# A nanobody against a MoaD/ThiS family protein

A leucine on a strand of the target, a MoaD/ThiS family protein from the TACK group, meets all three binding loops (CDRs) of the starting nanobody.

Target sequence: MPRVRFRFYLTAREVIGSKEVEVEPPGPTLGEALAALRERLGEKSRVVFDGDGSLKAHYTLIMDGEVIRLPRGLSREIPDGAVIDVLPPVGGG

Starting nanobody: QLQLVESGGGLVQAGGSMRLSCAASRNVDDLYVGWHRQAPGKQRELVAKIIQGYTEYADSVKGRFTISRDNTKNTVYLQMNSLKVEDTAVYYCAAFDYQGREMYWGQGTQVTVSS

Here is the predicted structure of the unmutated complex.
């Protein structure tokens, strides 16, 4: 069971009330880590997740300098102690 | 395409200071930018990152390294103080380009800290 730390920025950090949330999913995949995150956030999860439980499409996940693309990346195994940035859209445009 | 060029590396005595530069081919104001390093025989590791004014550091460099940016020059800096022999590595700049949703990497700059 990996310990996975999700980092948040801008509005998501403000709504969640923390720069990071640590989860211990029951299995090793990113999909399991994201499900654990959604459960941990409860109603606040709506800031980054859609109603069907998927991560909102305009967010980007980055781990160790690598973009993790969804849905393909959901089956990717995440190492213990990983830090995953949940990047909002930038530029305010 | 986002292009990144690192500079500023070289040889420095332990306890010394050095500033690395990462020049980008376009504006870096809201980009995710990170400095990574790879020491001989080790895996590449994140050293510092900056996104929209938020900064994070690896525990091994906290208090000694500072990441910053100058948007008028499209450049991100890594100020390295109180350098140690274990800081010896090739340092890479990486940035996330929201237009292509890709990470781009520089070619690296060597930092060697001698005792």
């Amino acid at each position: 069971m990996p310990r996975v730390r999700f980092r948040f920025y801008l509005t998501a950090r403000e709504v969640i009330g923390s720069k990071e949330v640590e989860v211990e999913p029951p299995g090793p995949t990113l999909g399991e880590a994201l499900a654990a995150l959604r459960e941990r956030l409860g109603e606040k999860s709506r800031v980054v997740f859609d109603g069907d439980g998927s991560l909102k499409a305009h967010y980007t996940l980055i781990m160790d300098g690598e973009v993790i693309r969804l849905p393909r990346g959901l089956s990717r195994e995440i190492p213990d102690g990983a830090v995953i940035d949940v990047l909002p859209p930038v530029g305010g445009g | 395409q986002l292009q990144l060029v690192e500079s500023g590396g070289g040889l420095v005595q332990a306890g010394g200071s050095m500033r690395l530069s990462c020049a980008a081919s376009r504006n870096v104001d809201d980009l995710y930018v990170g400095w990574h390093r790879q020491a001989p025989g080790k895996q590449r590791e994140l050293v510092a990152k900056i996104i929209q004014g938020y900064t994070e550091y690896a525990d091994s460099v906290k208090g000694r390294f500072t990441i910053s940016r100058d948007n008028t020059k499209n450049t991100v800096y890594l100020q390295m103080n109180s350098l140690k022999v274990e800081d010896t590595a090739v340092y890479y700049c990486a940035a996330f380009d929201y237009q292509g949703r890709e990470m781009y990497w520089g070619q690296g700059t060597q930092v060697t800290v001698s005792s």

That leucine is L87, with each chain numbered sequentially rather than by an antibody scheme. Around it the target presents hydrophobic Y9, L10, I62, V67 and V90, and charged R7, R13, K19, R69 and D85. All structures and binding effects here are computed, not measured. Each mutant carries replacements in the nanobody and is compared with the parent, the best design so far.

## The CDR2 salt bridge

Taken on its own, E56D is predicted to be binding-neutral. The shorter aspartate keeps the salt bridge to target R7, suggesting that either acid can reach this partner. The parent retains E56.

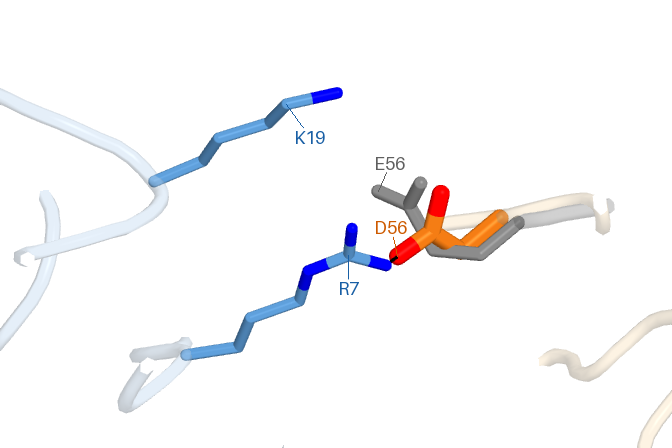
E56D beside target R7 and K19, with the old side chain gray, the new one orange and target residues blue. Here and below, any dashes link polar atoms that lie close in one sampled model; the description keeps to bonds found in a majority of the models.

## The loops around target L87 and V90

Y32D/Q52Y/Y98G is strongly unfavorable for predicted binding. In the parent, Y32 of CDR1 rests against target I62 and L87, Q52 of CDR2 against L10, and Y98 of CDR3 against L87, P89 and V90. The mutant cannot be placed reliably. Losing aromatic cover over L87 is a plausible cause, but the replacements cannot be judged separately.

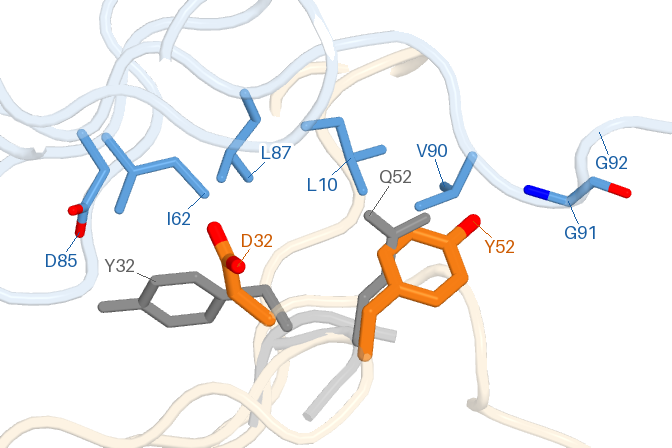
Q52Y and Y32D overlaid on the parent's pose, near target L10, I62, D85, L87 and V90.

Predicted affinity for Y32I is severely compromised. No dependable binding arrangement emerges, which suggests that a branched aliphatic side chain cannot stand in for tyrosine against target I62 and L87.

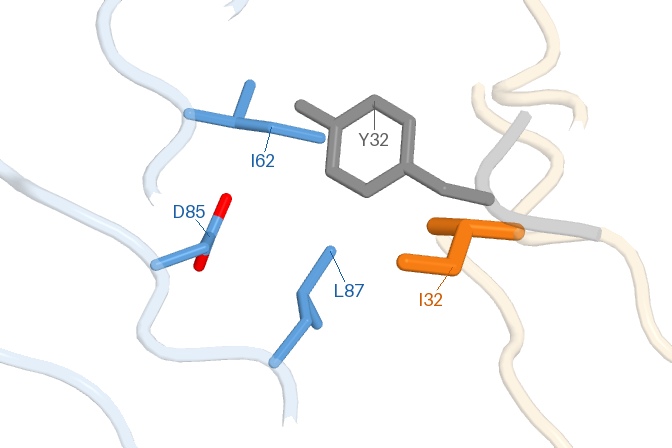
Y32I with target I62, D85 and L87.

By itself, D30G appears to favor binding in the model, and this mutant becomes the parent. The CDR1 aspartate lies against target V90, whereas glycine only grazes V90 and G91. Binder L31 gains contact with target G91 and binder Y98 bonds to the backbone of target H58, while binder R101 loses hydrogen bonds to target Y59 and T60. These mixed changes offer no clear explanation.

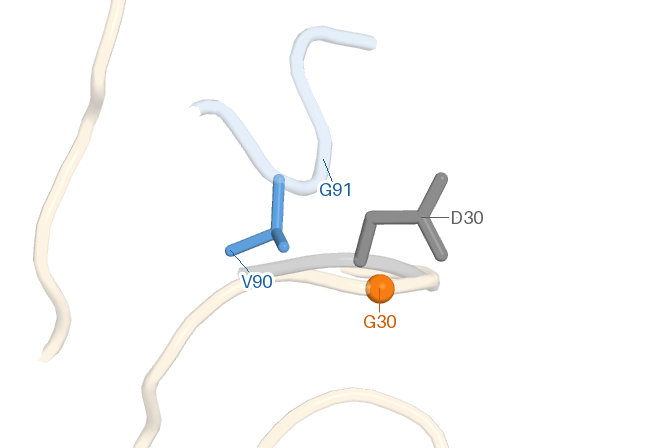
D30G with target V90 and G91.

I51F is favorable for predicted binding and is carried forward. Isoleucine at this CDR2 position touches target Y9 and L87; phenylalanine keeps both and extends to P88 and V90. Hydrogen bonds also appear from binder Y32 to target D85 and from binder K49 to target Y9. The broader ring probably fills this hydrophobic patch better and helps seat its neighbors.

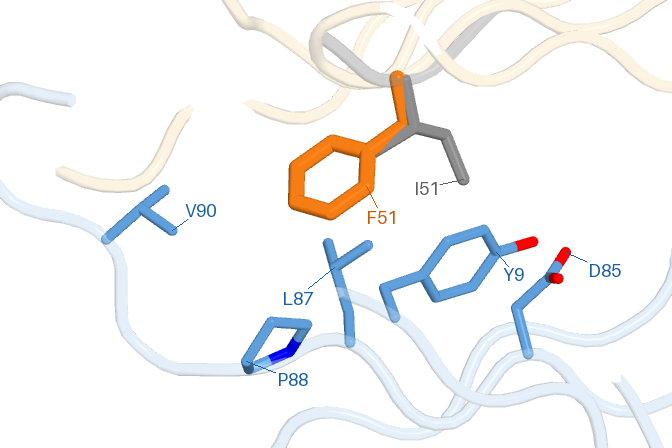
I51F with target Y9, D85, L87, P88 and V90.

Computed affinity for F51I/F96I/Y98F falls steeply. Position 51 gives up target P88 and V90. In CDR3, isoleucine at 96 keeps target I62 and V67 but loses T60 and L87, while phenylalanine at 98 keeps V90 but loses L87 and a hydrogen bond to the P88 backbone. Thinner packing is the likely cost, though no single replacement is isolated.

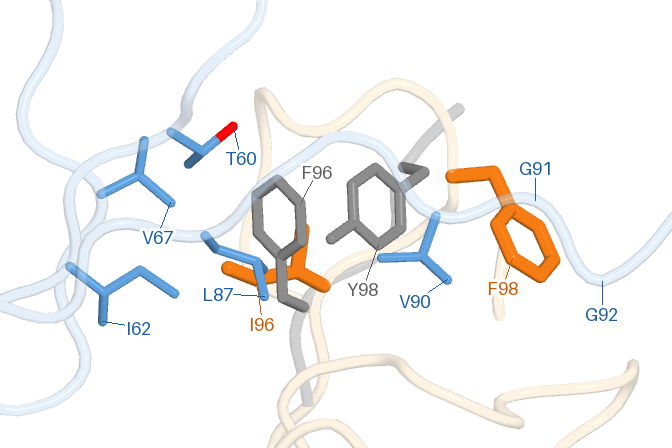
F96I and Y98F near target T60, I62, V67, L87 and V90.

Taken together, G30D/E56D/Y98F is predicted to favor binding, and all three pass into the new parent. The restored D30 just brushes target V90, and D56 keeps the parent's salt bridges to target R7 and K19. F98 still covers target L87 and V90 but lacks the hydroxyl that bonds to the P88 backbone. Binder M103 gains target I62, while binder F96 loses L87. The contacts do not reveal which replacement helps.

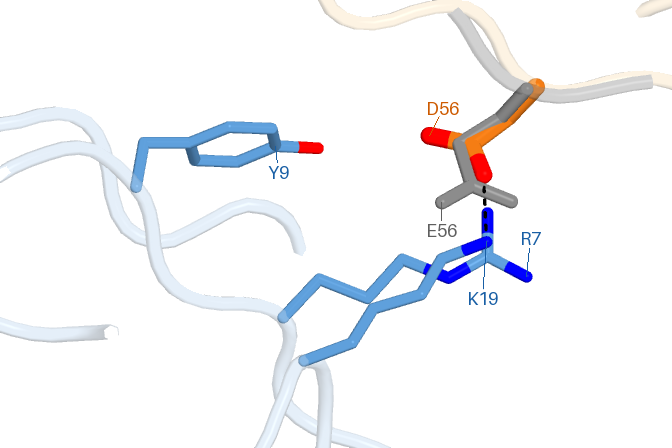
E56D with target R7, Y9 and K19.

## The aromatic residues over the target's strands

Y32L is expected to be very unfavorable for binding. Tyrosine spans target I62, D85 and L87 and hydrogen-bonds to D85; leucine reaches only L87. Binder F51 also slips off target L87 and P88. A ring tipped with a hydroxyl seems suited to this spot, where hydrophobic side chains adjoin a carboxylate.

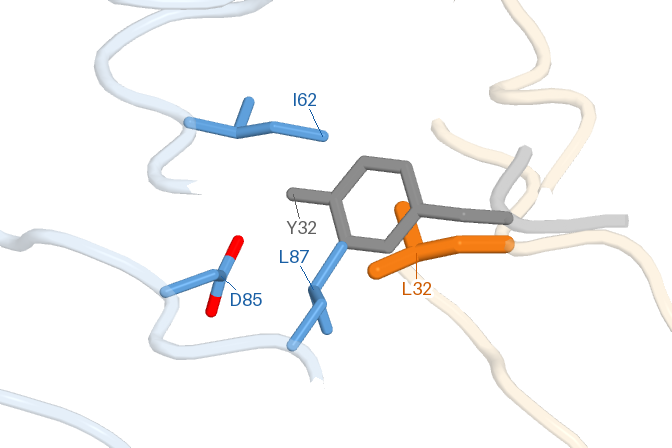
Y32L with target I62, D85 and L87.

Modelled affinity for F96Y is essentially unaltered, so the parent keeps F96. Either ring sits on target T60, I62 and V67. The added hydroxyl bonds to T60, but binder R101 loses its bond to the backbone of target H58, perhaps offsetting the gain.

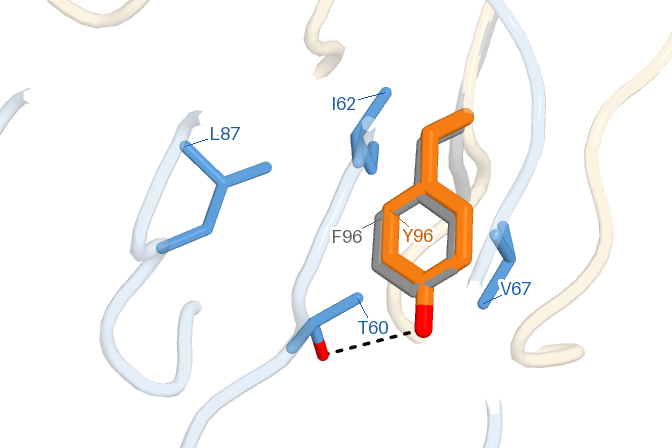
F96Y with target T60, I62, V67 and L87.

As a set, F96E/F98V/M103I is predicted to disfavor binding heavily. The parent's CDR3 lays F96 on target T60, I62 and V67, F98 on L87 and V90, and M103 on I62, G65 and V67. The mutant has no trustworthy bound structure. Placing a charge on this largely nonpolar surface may be costly, as may reshaping the side chains beside it.

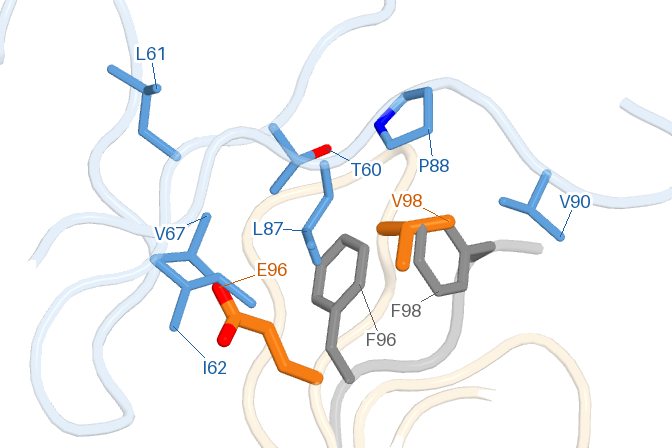
F98V and F96E overlaid on the parent's pose, near target T60, I62, V67, L87 and V90.

F51I is sharply unfavorable for computed binding. Isoleucine holds only target Y9, giving up L87, P88 and V90. Binder Y54 also loses its bond to the backbone of target L10, and binder D56 its salt bridge to target K19. This isolated reversal supports the idea that the ring steadies much of CDR2.

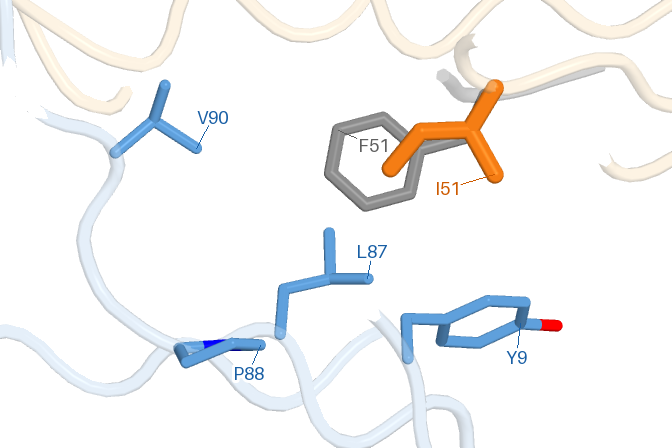
F51I with target Y9, L87, P88 and V90.

Expected affinity for Y32R/F51M/M103F is badly compromised. The replacements remove the rings that meet target D85, L87 and Y9, and put a rigid ring where flexible methionine lies against target I62, G65 and V67. The resulting complex is too uncertain to apportion blame.

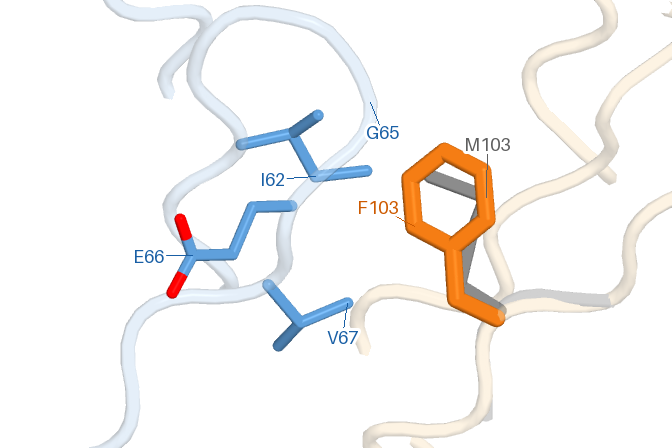
M103F overlaid on the parent's pose, near target I62, G65, E66 and V67.

Alone in the present parent, Y32I again appears to disfavor modelled binding strongly. Like leucine, isoleucine retains target L87 but loses I62 and the hydrogen bond to D85, and binder F51 comes away from target L87 and P88. Hydrophobicity by itself seems insufficient at position 32.

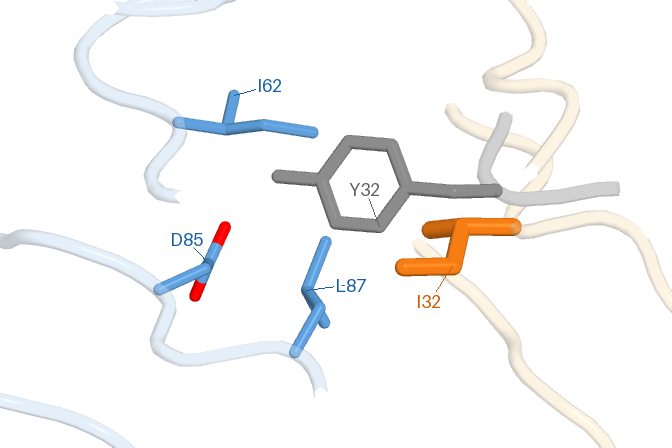
Y32I beside target I62, D85 and L87.

## The basic rim and the neighboring rings

Y32R/D56P/F98L is highly unfavorable for predicted binding. It removes the tyrosine bonded to target D85, the acid paired with target R7 and K19, and the ring over target L87 and V90. Proline may also distort the backbone. With no reliable geometry for the mutant, any of these could contribute.

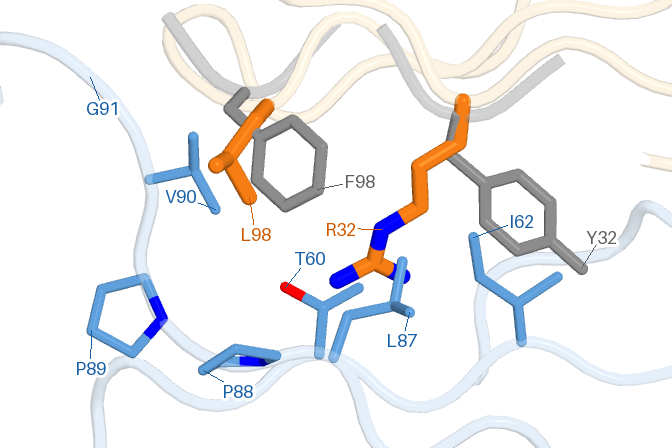
Y32R and F98L overlaid on the parent's pose, near target T60, I62, L87, P88 and V90.

Computed affinity for D56R is greatly reduced. The parent's aspartate pairs with target R7 and K19, whereas the mutant finds no convincing fit. Arginine would bring a positive charge to an already positive patch, so lost salt bridges and repulsion are the likely causes.

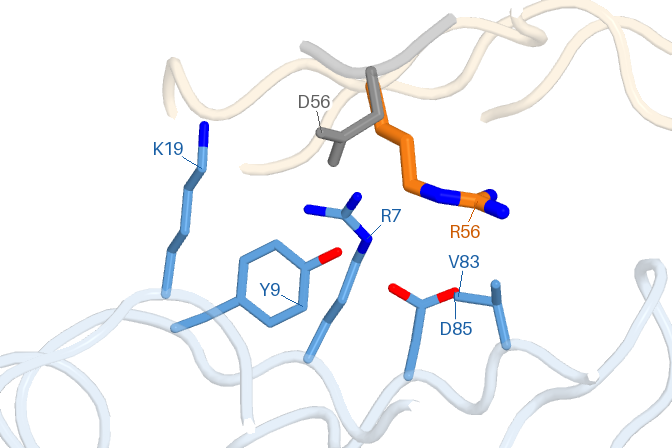
D56R with target R7, Y9, K19, V83 and D85.

Taken on its own, Y54H is predicted to disfavor binding. This CDR2 tyrosine lies along target Y9, L10 and R13 and bonds to the L10 backbone. Histidine keeps Y9 and R13 and gains a hydrogen bond to R13, but lets go of L10. The new bond apparently does not repay the smaller ring's loss of reach.

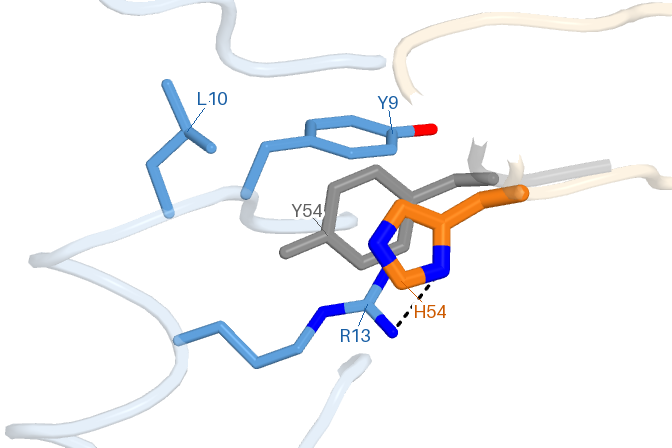
Y54H with target Y9, L10 and R13.

Y32R/F96N/R101L is deeply unfavorable for modelled binding. Polar side chains replace the rings on target I62, and leucine replaces the CDR3 arginine that bonds to the backbone of target H58. The mutant's placement is unresolved, so lost packing is only a plausible explanation, and the role of binder R101 is not isolated.

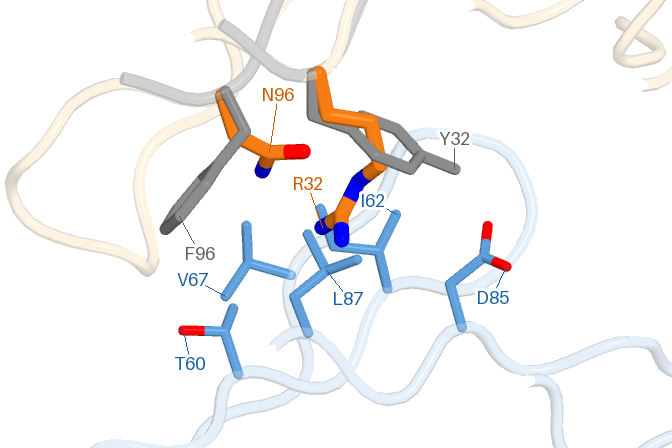
Y32R and F96N overlaid on the parent's pose, near target T60, I62, V67, D85 and L87.

## The whole interface

The best design of the series differs from the start by I51F/E56D/Y98F. It is predicted to bind far better, with a confidently modelled interface.

Its sequence: QLQLVESGGGLVQAGGSMRLSCAASRNVDDLYVGWHRQAPGKQRELVAKIFQGYTDYADSVKGRFTISRDNTKNTVYLQMNSLKVEDTAVYYCAAFDFQGREMYWGQGTQVTVSS

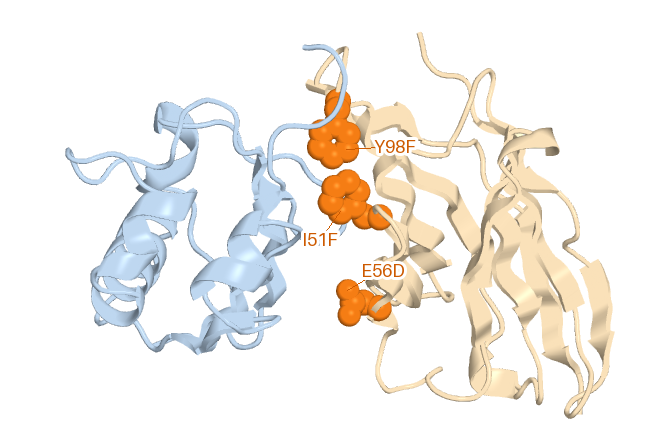
The whole complex, with the target pale blue, the binder pale orange and side chains that differ from the start as orange spheres.

The predictions favor aromatic side chains around target L87. The clearest preferences are tyrosine at binder position 32, which combines packing with a hydrogen bond to target D85, and phenylalanine at 51, which stretches from target Y9 to V90. At the rim they favor tyrosine over histidine at 54, and either acid at 56, facing target R7 and K19.

In CDR3, phenylalanine and tyrosine serve about equally at 96. Binder F98 and M103 complete the hydrophobic cover, and R101 and E102 make polar contacts with target H58 and R69, although no single replacement tests these positions. The predictions argue against aliphatic side chains at 32, isoleucine at 51, a positive charge at 56, and stripping several rings from the interface at once.